# Shaping a minibinder against tRNA (Mo5U34)-methyltransferase

The target, a gammaproteobacterial tRNA (Mo5U34)-methyltransferase: MPWRKGPFSLYGINIDTEWRSDWKWDRVLPHLSDLTGRTILDVGCGSGYHMWRMIGAGAHLAVGIDPTQLFLCQFEAVRKLLGNDQRAHLLPLGIEQLPALNAFDTVFSMGVLYHRRSPLEHLWQLKDQLVKDGELVLETLVVEGDENTVLVPGDRYAQMRNVYFIPSALALKNWLEKCGFVDVRIADVCVTSTEEQRSHRVDGHRVAG

The starting minibinder, 79 residues long: SGLSPEEEDARDKNLLERLAYSRFMQIVNEDDPDDNGEEGRRRRYRRGKRVFNQLLDDPEFSEAQKAEAFRQHGVPPAD

The predicted pose of the binder on its target:
């Protein structure tokens, strides 16, 4: 069966001309392990919307990293409105600035991989943050293709700058396995019509380490 | 989990300290070709230490705990 989504073309991929944080969360949530009691890292967390959803799903602690200072300011404003809730923290860091912490039960990387100039290094950096048997939740763009397929866009992809490598789902699985992840599973693939390239819609992956 | 509430709290605080220290190190190790002198390094150290303390600005962290966390990971002054 080709990676054409056939049965997945029924989703309303065009309903969000701008990707929405709640929309992405709703797609990812049914495929997540129980987050109850987990210590979580959210890489590229933006202003922290998903972190609060993780707390609401029972996570013990959610730490987000994003180098953008505005996101820190927005996050702190929300946290103060929540009574200075200490279950979530945002630090203005990129993942390349962390040592191997080996501290998180679950690491999220959503909408980040295709912005990395070194996608395999990104995957290794994610693995370095997990405890033994920790779980990576990866959500990223994929293209149709076989295990050797990687798109390298020239200037823009889906109206975005700074998109470097977009693998097929099979190629991405190989990348993850080369970085030492095991039990790699493709939990959801969302394929759009001809408008997909203009509407940034992403596939979700969940892997168990 | 096997950890008492006190052990979990200590683990969480240690993790946050390690993250705050990572940010401190990023700030002090930032290269600026136009500001690489002794005063530039001291300025980055002072900013990094301020940011470290701000990231741990939480009622659960006493000033003594912040000083201890910094000392455990400490970087001496640039000179």
């Amino acid at each position: 069966m080709p990676w054409r989504k056939g049965p997945f073309s029924l989703y309303g991929i065009n309903i969000d001309t701008e990707w929405r944080s709640d929309w992405k969360w709703d797609r990812v949530l049914p495929h997540l392990s129980d987050l109850t009691g987990r210590t979580i890292l959210d890489v590229g967390c933006g202003s922290g919307y998903h972190m609060w959803r993780m707390i609401g799903a029972g996570a013990h602690l959610a730490v987000g990293i994003d180098p953008t200072q505005l996101f820190l300011c927005q996050f702190e404003a929300v946290r103060k409105l929540l009574g200075n809730d200490q279950r979530a923290h945002l630090l203005p860091l990129g993942i390349e600035q962390l040592p191997a912490l080996n501290a998180f039960d679950t690491v999220f990387s959503m909408g980040v991989l295709y912005h990395r100039r070194s996608p395999l290094e990104h995957l290794w950096q994610l693995k370095d943050q997990l405890v033994k048997d920790g779980e990576l939740v990866l959500e990223t763009l994929v293209v149709e293709g076989d295990e050797n397929t990687v798109l390298v866009p020239g200037d823009r992809y889906a109206q975005m700058r700074n998109v470097y490598f977009i693998p097929s789902a099979l190629a991405l699985k190989n990348w993850l396995e080369k970085c030492g992840f095991v039990d790699v599973r493709i939990a959801d693939v969302c394929v759009t019509s001809t408008e997909e390239q203009r509407s940034h819609r992403v596939d979700g992956h969940r892997v168990a380490g | 989990s096997g950890l008492s509430p006190e052990e979990e709290d200590a683990r969480d605080k240690n993790l946050l300290e390690r993250l705050a220290y990572s940010r401190f190190m990023q700030i002090v190790n930032e290269d600026d070709p136009d500001d690489n002198g002794e005063e530039g390094r001291r300025r980055r150290y002072r900013r990094g230490k301020r940011v470290f303390n701000q990231l741990l600005d939480d009622p659960e962290f006493s000033e003594a705990q912040k000083a201890e966390a910094f000392r455990q990971h400490g970087v001496p002054p640039a000179d």

The site centres on the target's hydrophobic Val63, Leu91, Leu93, Leu98 and Leu101, with polar His60, Gln86, His89 and Gln97 nearby. The binder's first helix lies across it. All structures and binding effects here are model predictions, and experiments might show otherwise.

## The first helix, from His60 to the target's leucines

Binder Arg11 only grazes target Thr39 and His60. What does mutating Arg11 to Val do?

Prediction: The modelled interface deteriorates, and the candidate has no reliable placement. Such faint contacts hardly explain this, though valine's poor fit in helices may contribute.

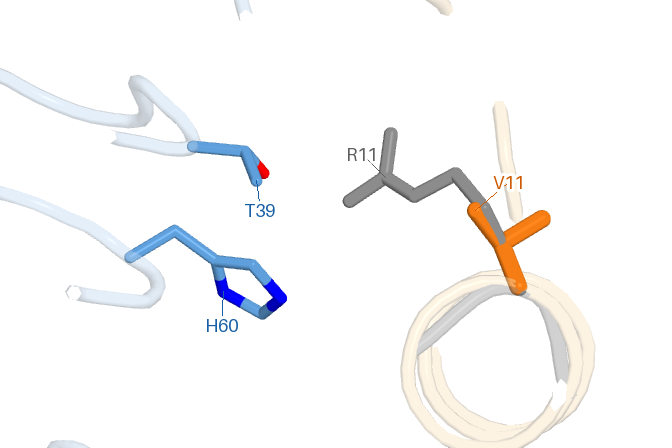
Arg11 to Val near target Thr39 and His60, with the old side chain gray, the new one orange and target residues blue. Only one of the repeated predictions is pictured each time, with dashes for its possible hydrogen bonds; the text follows the consensus of the predictions, so the two can differ.

Binder Leu19 rests against target Val63, Leu91, Leu98 and Leu101. How does Leu19 to Val fare?

Prediction: The modelled interface deteriorates. Valine keeps only Leu91, probably being too short to reach the rest. The binder shifts, bringing its Leu55 against target Pro92.

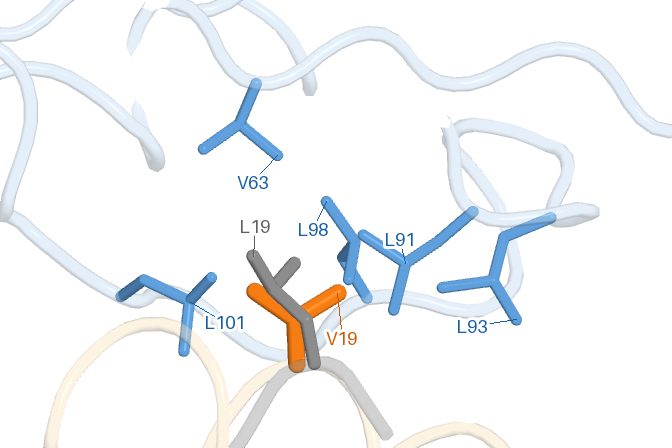
Leu19 to Val among target Val63, Leu91, Leu98 and Leu101.

What about a larger side chain in that same hydrophobic cluster, Leu19 to Phe?

Prediction: The modelled interface deteriorates sharply. No dependable binding arrangement emerges, suggesting that the space suits leucine's shape better than a rigid ring.

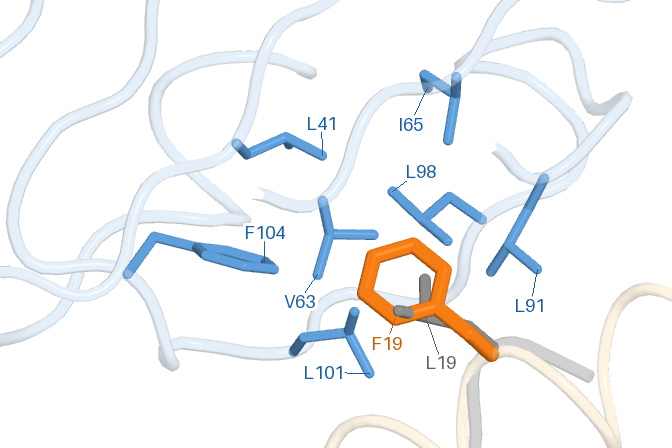
Leu19 to Phe among target Leu41, Val63, Ile65, Leu91 and Leu101.

Binder Asp12 hydrogen-bonds to target His60 and touches Leu61, while binder Arg18 leans on target Leu101. What follows from Asp12 to Tyr together with Arg18 to Val?

Prediction: A large deterioration of the modelled interface, with the binder's placement uncertain. Losing aspartate's hydrogen bond could matter, but either mutation may be responsible.

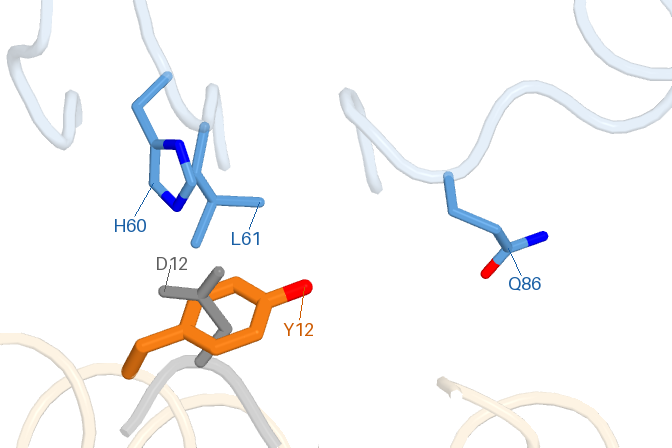
Asp12 to Tyr beside target His60, Leu61 and Gln86.

Suppose only the residue leaning on target Leu101 changes. How does Arg18 to Trp compare?

Prediction: The modelled interface deteriorates. Tryptophan meets target Leu91, Leu93, Leu98, Pro99 and Leu101, but the binder sits differently, so this local packing may come at the expense of the overall fit.

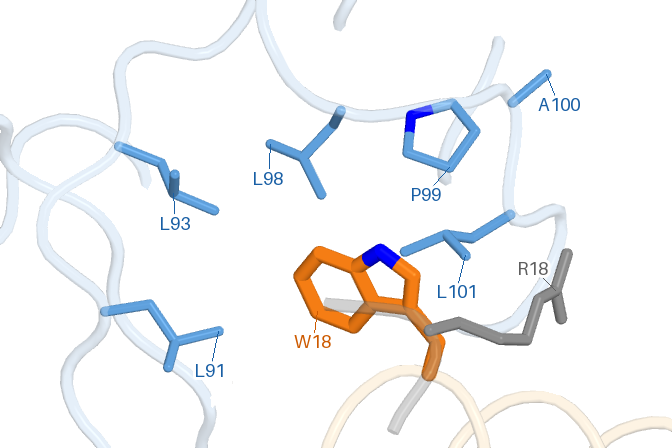
Arg18 to Trp with target Leu91, Leu93, Leu98, Pro99 and Leu101.

Binder Ser22 brushes target Leu93, Gln97, Leu98 and Pro99. Does Ser22 to Ala make a difference?

Prediction: The modelled interface improves greatly, and this candidate replaces the start as the current lead. Alanine brushes the same residues and binder Asp58 leaves target Gln86, so contacts do not explain the gain. Plausibly, alanine steadies the helix and avoids burying a hydroxyl beside leucines.

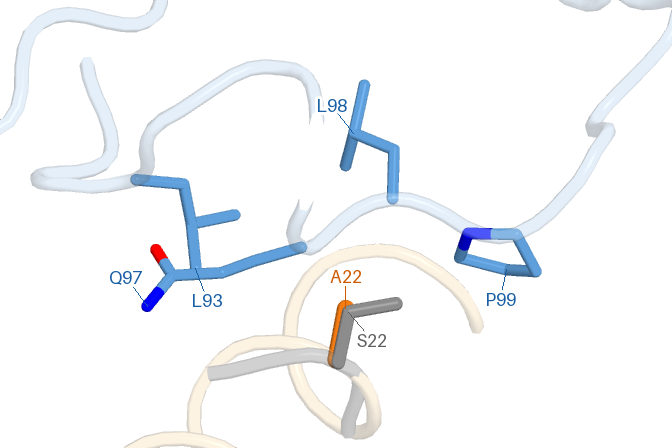
Ser22 to Ala near target Leu93, Gln97, Leu98 and Pro99.

In the current lead, binder Leu19 contacts target Val63, Leu91 and Leu101, and binder Ala20 just reaches Leu91. What if Leu19 to Phe accompanies Ala20 to Leu?

Prediction: The modelled interface deteriorates severely, leaving no trustworthy placement. Phenylalanine also fares badly alone, so crowding at position 19 is a likely cause.

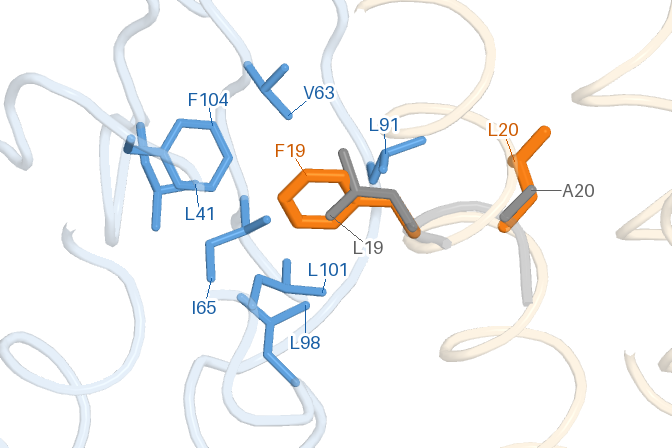
Leu19 to Phe and Ala20 to Leu near target Val63, Leu91, Leu98 and Leu101.

Binder Asp12 still hydrogen-bonds to target His60. What comes of lengthening it, Asp12 to Glu?

Prediction: The modelled interface deteriorates. Glutamate keeps the bond and adds packing on target Leu61, so the contacts offer no explanation. A more flexible side chain may cost more to hold still.

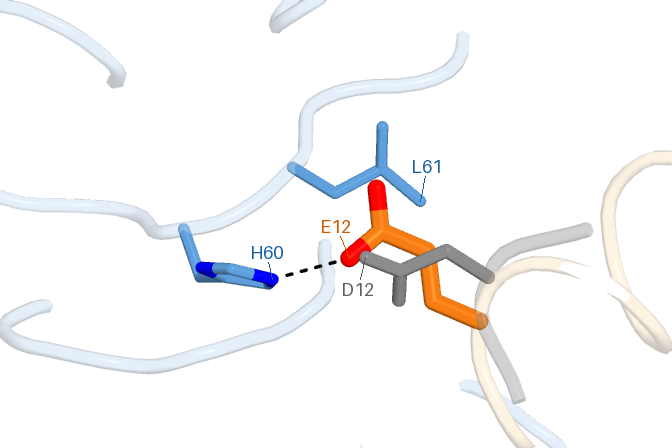
Asp12 to Glu beside target His60 and Leu61.

## Facing target Pro92 and Gln97

Binder Gln26 hydrogen-bonds to the target's Pro92 backbone and Gln97, and lies against Leu93 and Gln97. What happens with Gln26 to Ala?

Prediction: The modelled interface holds about steady, and the current lead keeps glutamine. Alanine still touches Gln97, while binder Arg23 takes up the bond to Pro92, perhaps compensating.

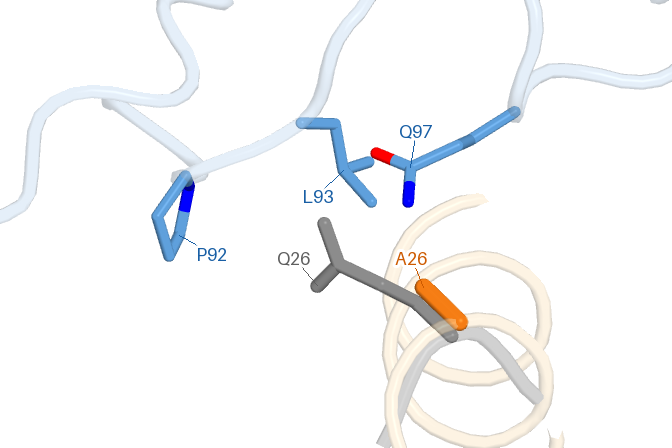
Gln26 to Ala with target Pro92, Leu93 and Gln97.

In the current lead, binder Arg23 lies along target Pro92 and Leu93. How does Arg23 to Val fare?

Prediction: This candidate's modelled interface deteriorates. Valine touches target Leu91, Pro92 and Leu93, but binder Gln26 loses its bonds to Pro92 and Gln97. Unlike arginine, valine's side chain cannot supply a substitute bond, which may explain the cost.

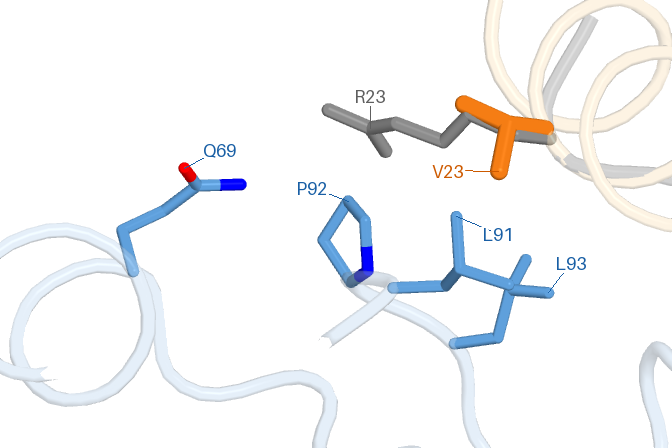
Arg23 to Val near target Gln69, Leu91, Pro92 and Leu93.

## Facing target His60 and Phe104

Binder Leu15 sits on target Ala103 and Phe104, and binder Arg11 skims target Thr39 and His60. What do Arg11 to Asn and Leu15 to Phe do together?

Prediction: The modelled interface deteriorates greatly, and the binder cannot be placed with confidence. The ring may be too bulky, though the mutations' effects cannot be separated.

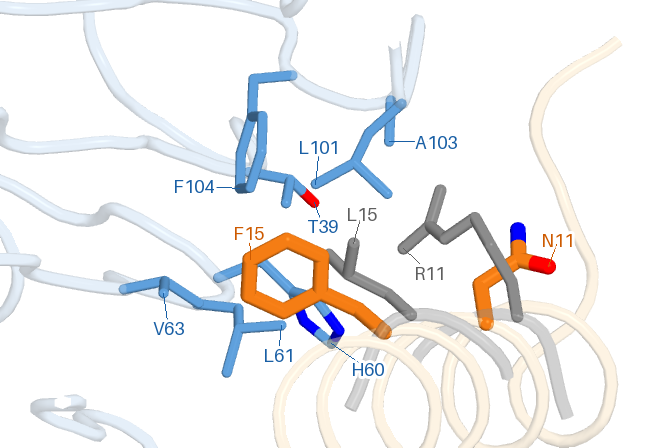
Arg11 to Asn and Leu15 to Phe, overlaid on the earlier pose, near target Thr39, His60, Ala103 and Phe104.

Starting from those same contacts, what if Leu15 to Phe is paired with Arg11 to His?

Prediction: Again the modelled interface deteriorates steeply, with no reliable arrangement. The shared phenylalanine is a suspect, but both candidates also lose Arg11, whose replacement by valine is unfavorable by itself.

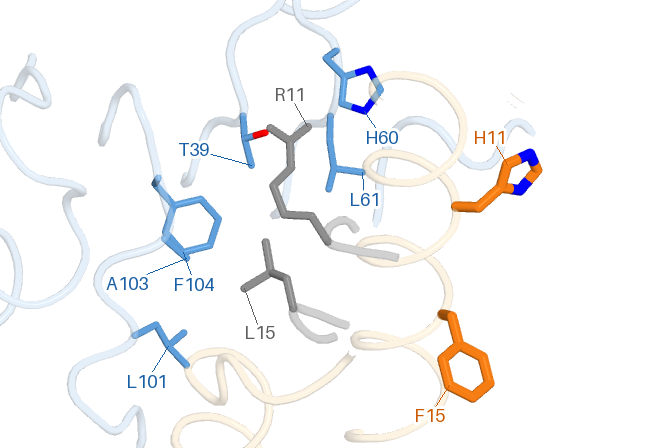
Arg11 to His and Leu15 to Phe, overlaid on the earlier pose, near target Thr39, His60, Ala103 and Phe104.

## The binder's second and third helices

Neither Leu55, in the binder's second helix, nor Phe70, in its third, touches the target consistently. What results from Leu55 to Phe with Phe70 to Arg?

Prediction: The modelled interface improves, and both mutations join Ala22 in the current lead. Neither new residue makes a lasting contact, although binder Glu60 now meets target Gln86. The benefit may be indirect, through how the helices settle, and cannot be assigned to either mutation.

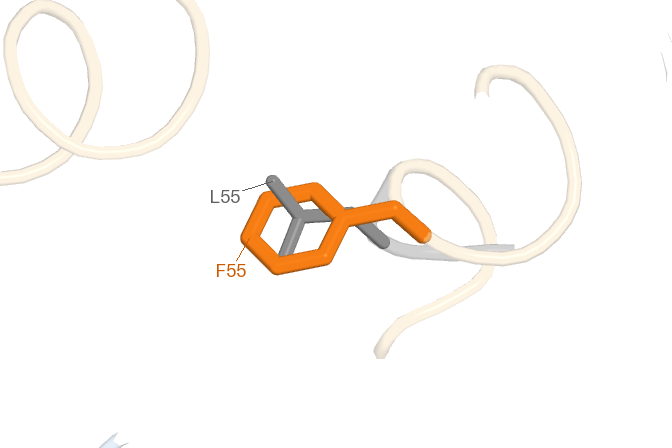
Leu55 to Phe, with no target residue close enough to draw.

Binder Pro59, in the second helix, also lacks a persistent target contact. What does Pro59 to Phe bring?

Prediction: An improvement in the modelled interface, so Phe59 enters the current lead. Its ring presses on target His89 and Leu91. Binder Phe55 now reaches target Leu91, binder Leu19 regains target Leu98, and binder Arg23 replaces Gln26 in bonding to the target's Pro92 backbone. Broader hydrophobic coverage probably helps, and removing proline may ease the helix.

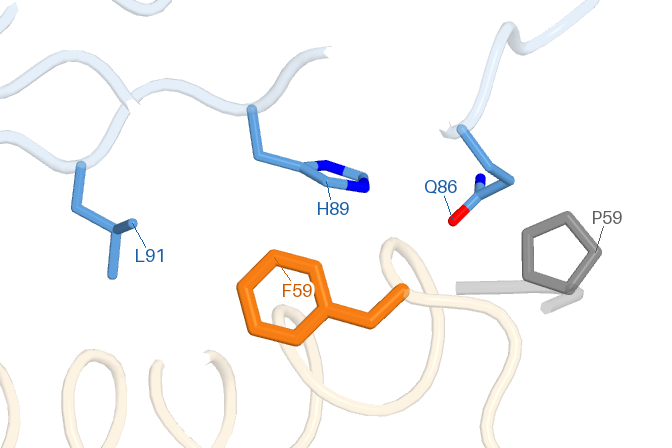
Pro59 to Phe near target Gln86, His89 and Leu91, with the old binder overlaid on the new pose.

## Back at target Gln97

Binder Gln26 now rests on target Leu93 and Gln97, hydrogen-bonding to the latter. How does Gln26 to Ala fare in this setting?

Prediction: The modelled interface is essentially unchanged, and the current lead stays. Alanine retains contact with Gln97, while binder Leu19 loses target Leu98. Glutamine's hydrogen bond apparently adds little.

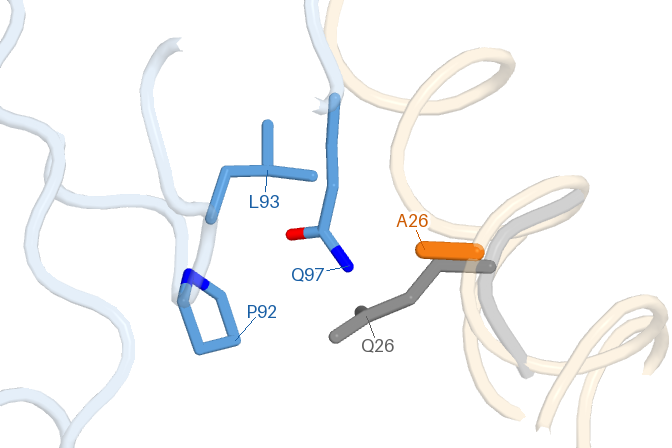
Gln26 to Ala beside target Pro92, Leu93 and Gln97.

## What the target wants from a binder

The best candidate carries Ser22 to Ala, Leu55 to Phe, Pro59 to Phe and Phe70 to Arg. Its interface is confidently modelled and greatly improved over the start.

Its sequence: SGLSPEEEDARDKNLLERLAYARFMQIVNEDDPDDNGEEGRRRRYRRGKRVFNQFLDDFEFSEAQKAEARRQHGVPPAD

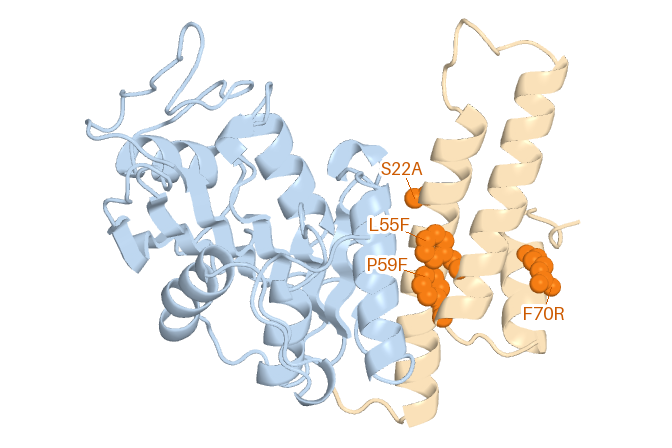
The whole final complex, with the target pale blue, the binder pale orange and side chains that differ from the start as orange spheres.

The predictions favor a first helix with leucine at binder position 19, fitted among target Val63, Leu91, Leu98 and Leu101, and a small, nonpolar alanine at 22. Around these, they favor keeping binder Leu15 against target Ala103 and Phe104, and binder Arg18 against target Leu101. An aromatic ring at binder position 59 extends the packing over target His89 and Leu91. Binder Phe55 and Arg70 are supported only as a pair.

Among polar contacts, the predictions favor binder Arg11 and Asp12, both bonded to target His60 in the best candidate, and binder Arg23, bonded to target Gln69 and the Pro92 backbone. Binder position 26 accepts glutamine or alanine.

They disfavor valine at binder positions 11, 19 and 23, phenylalanine at 19, tryptophan at 18 and glutamate at 12, as well as Phe15 combined with loss of Arg11. On this target, extra contacts from one side chain do not by themselves improve the modelled interface.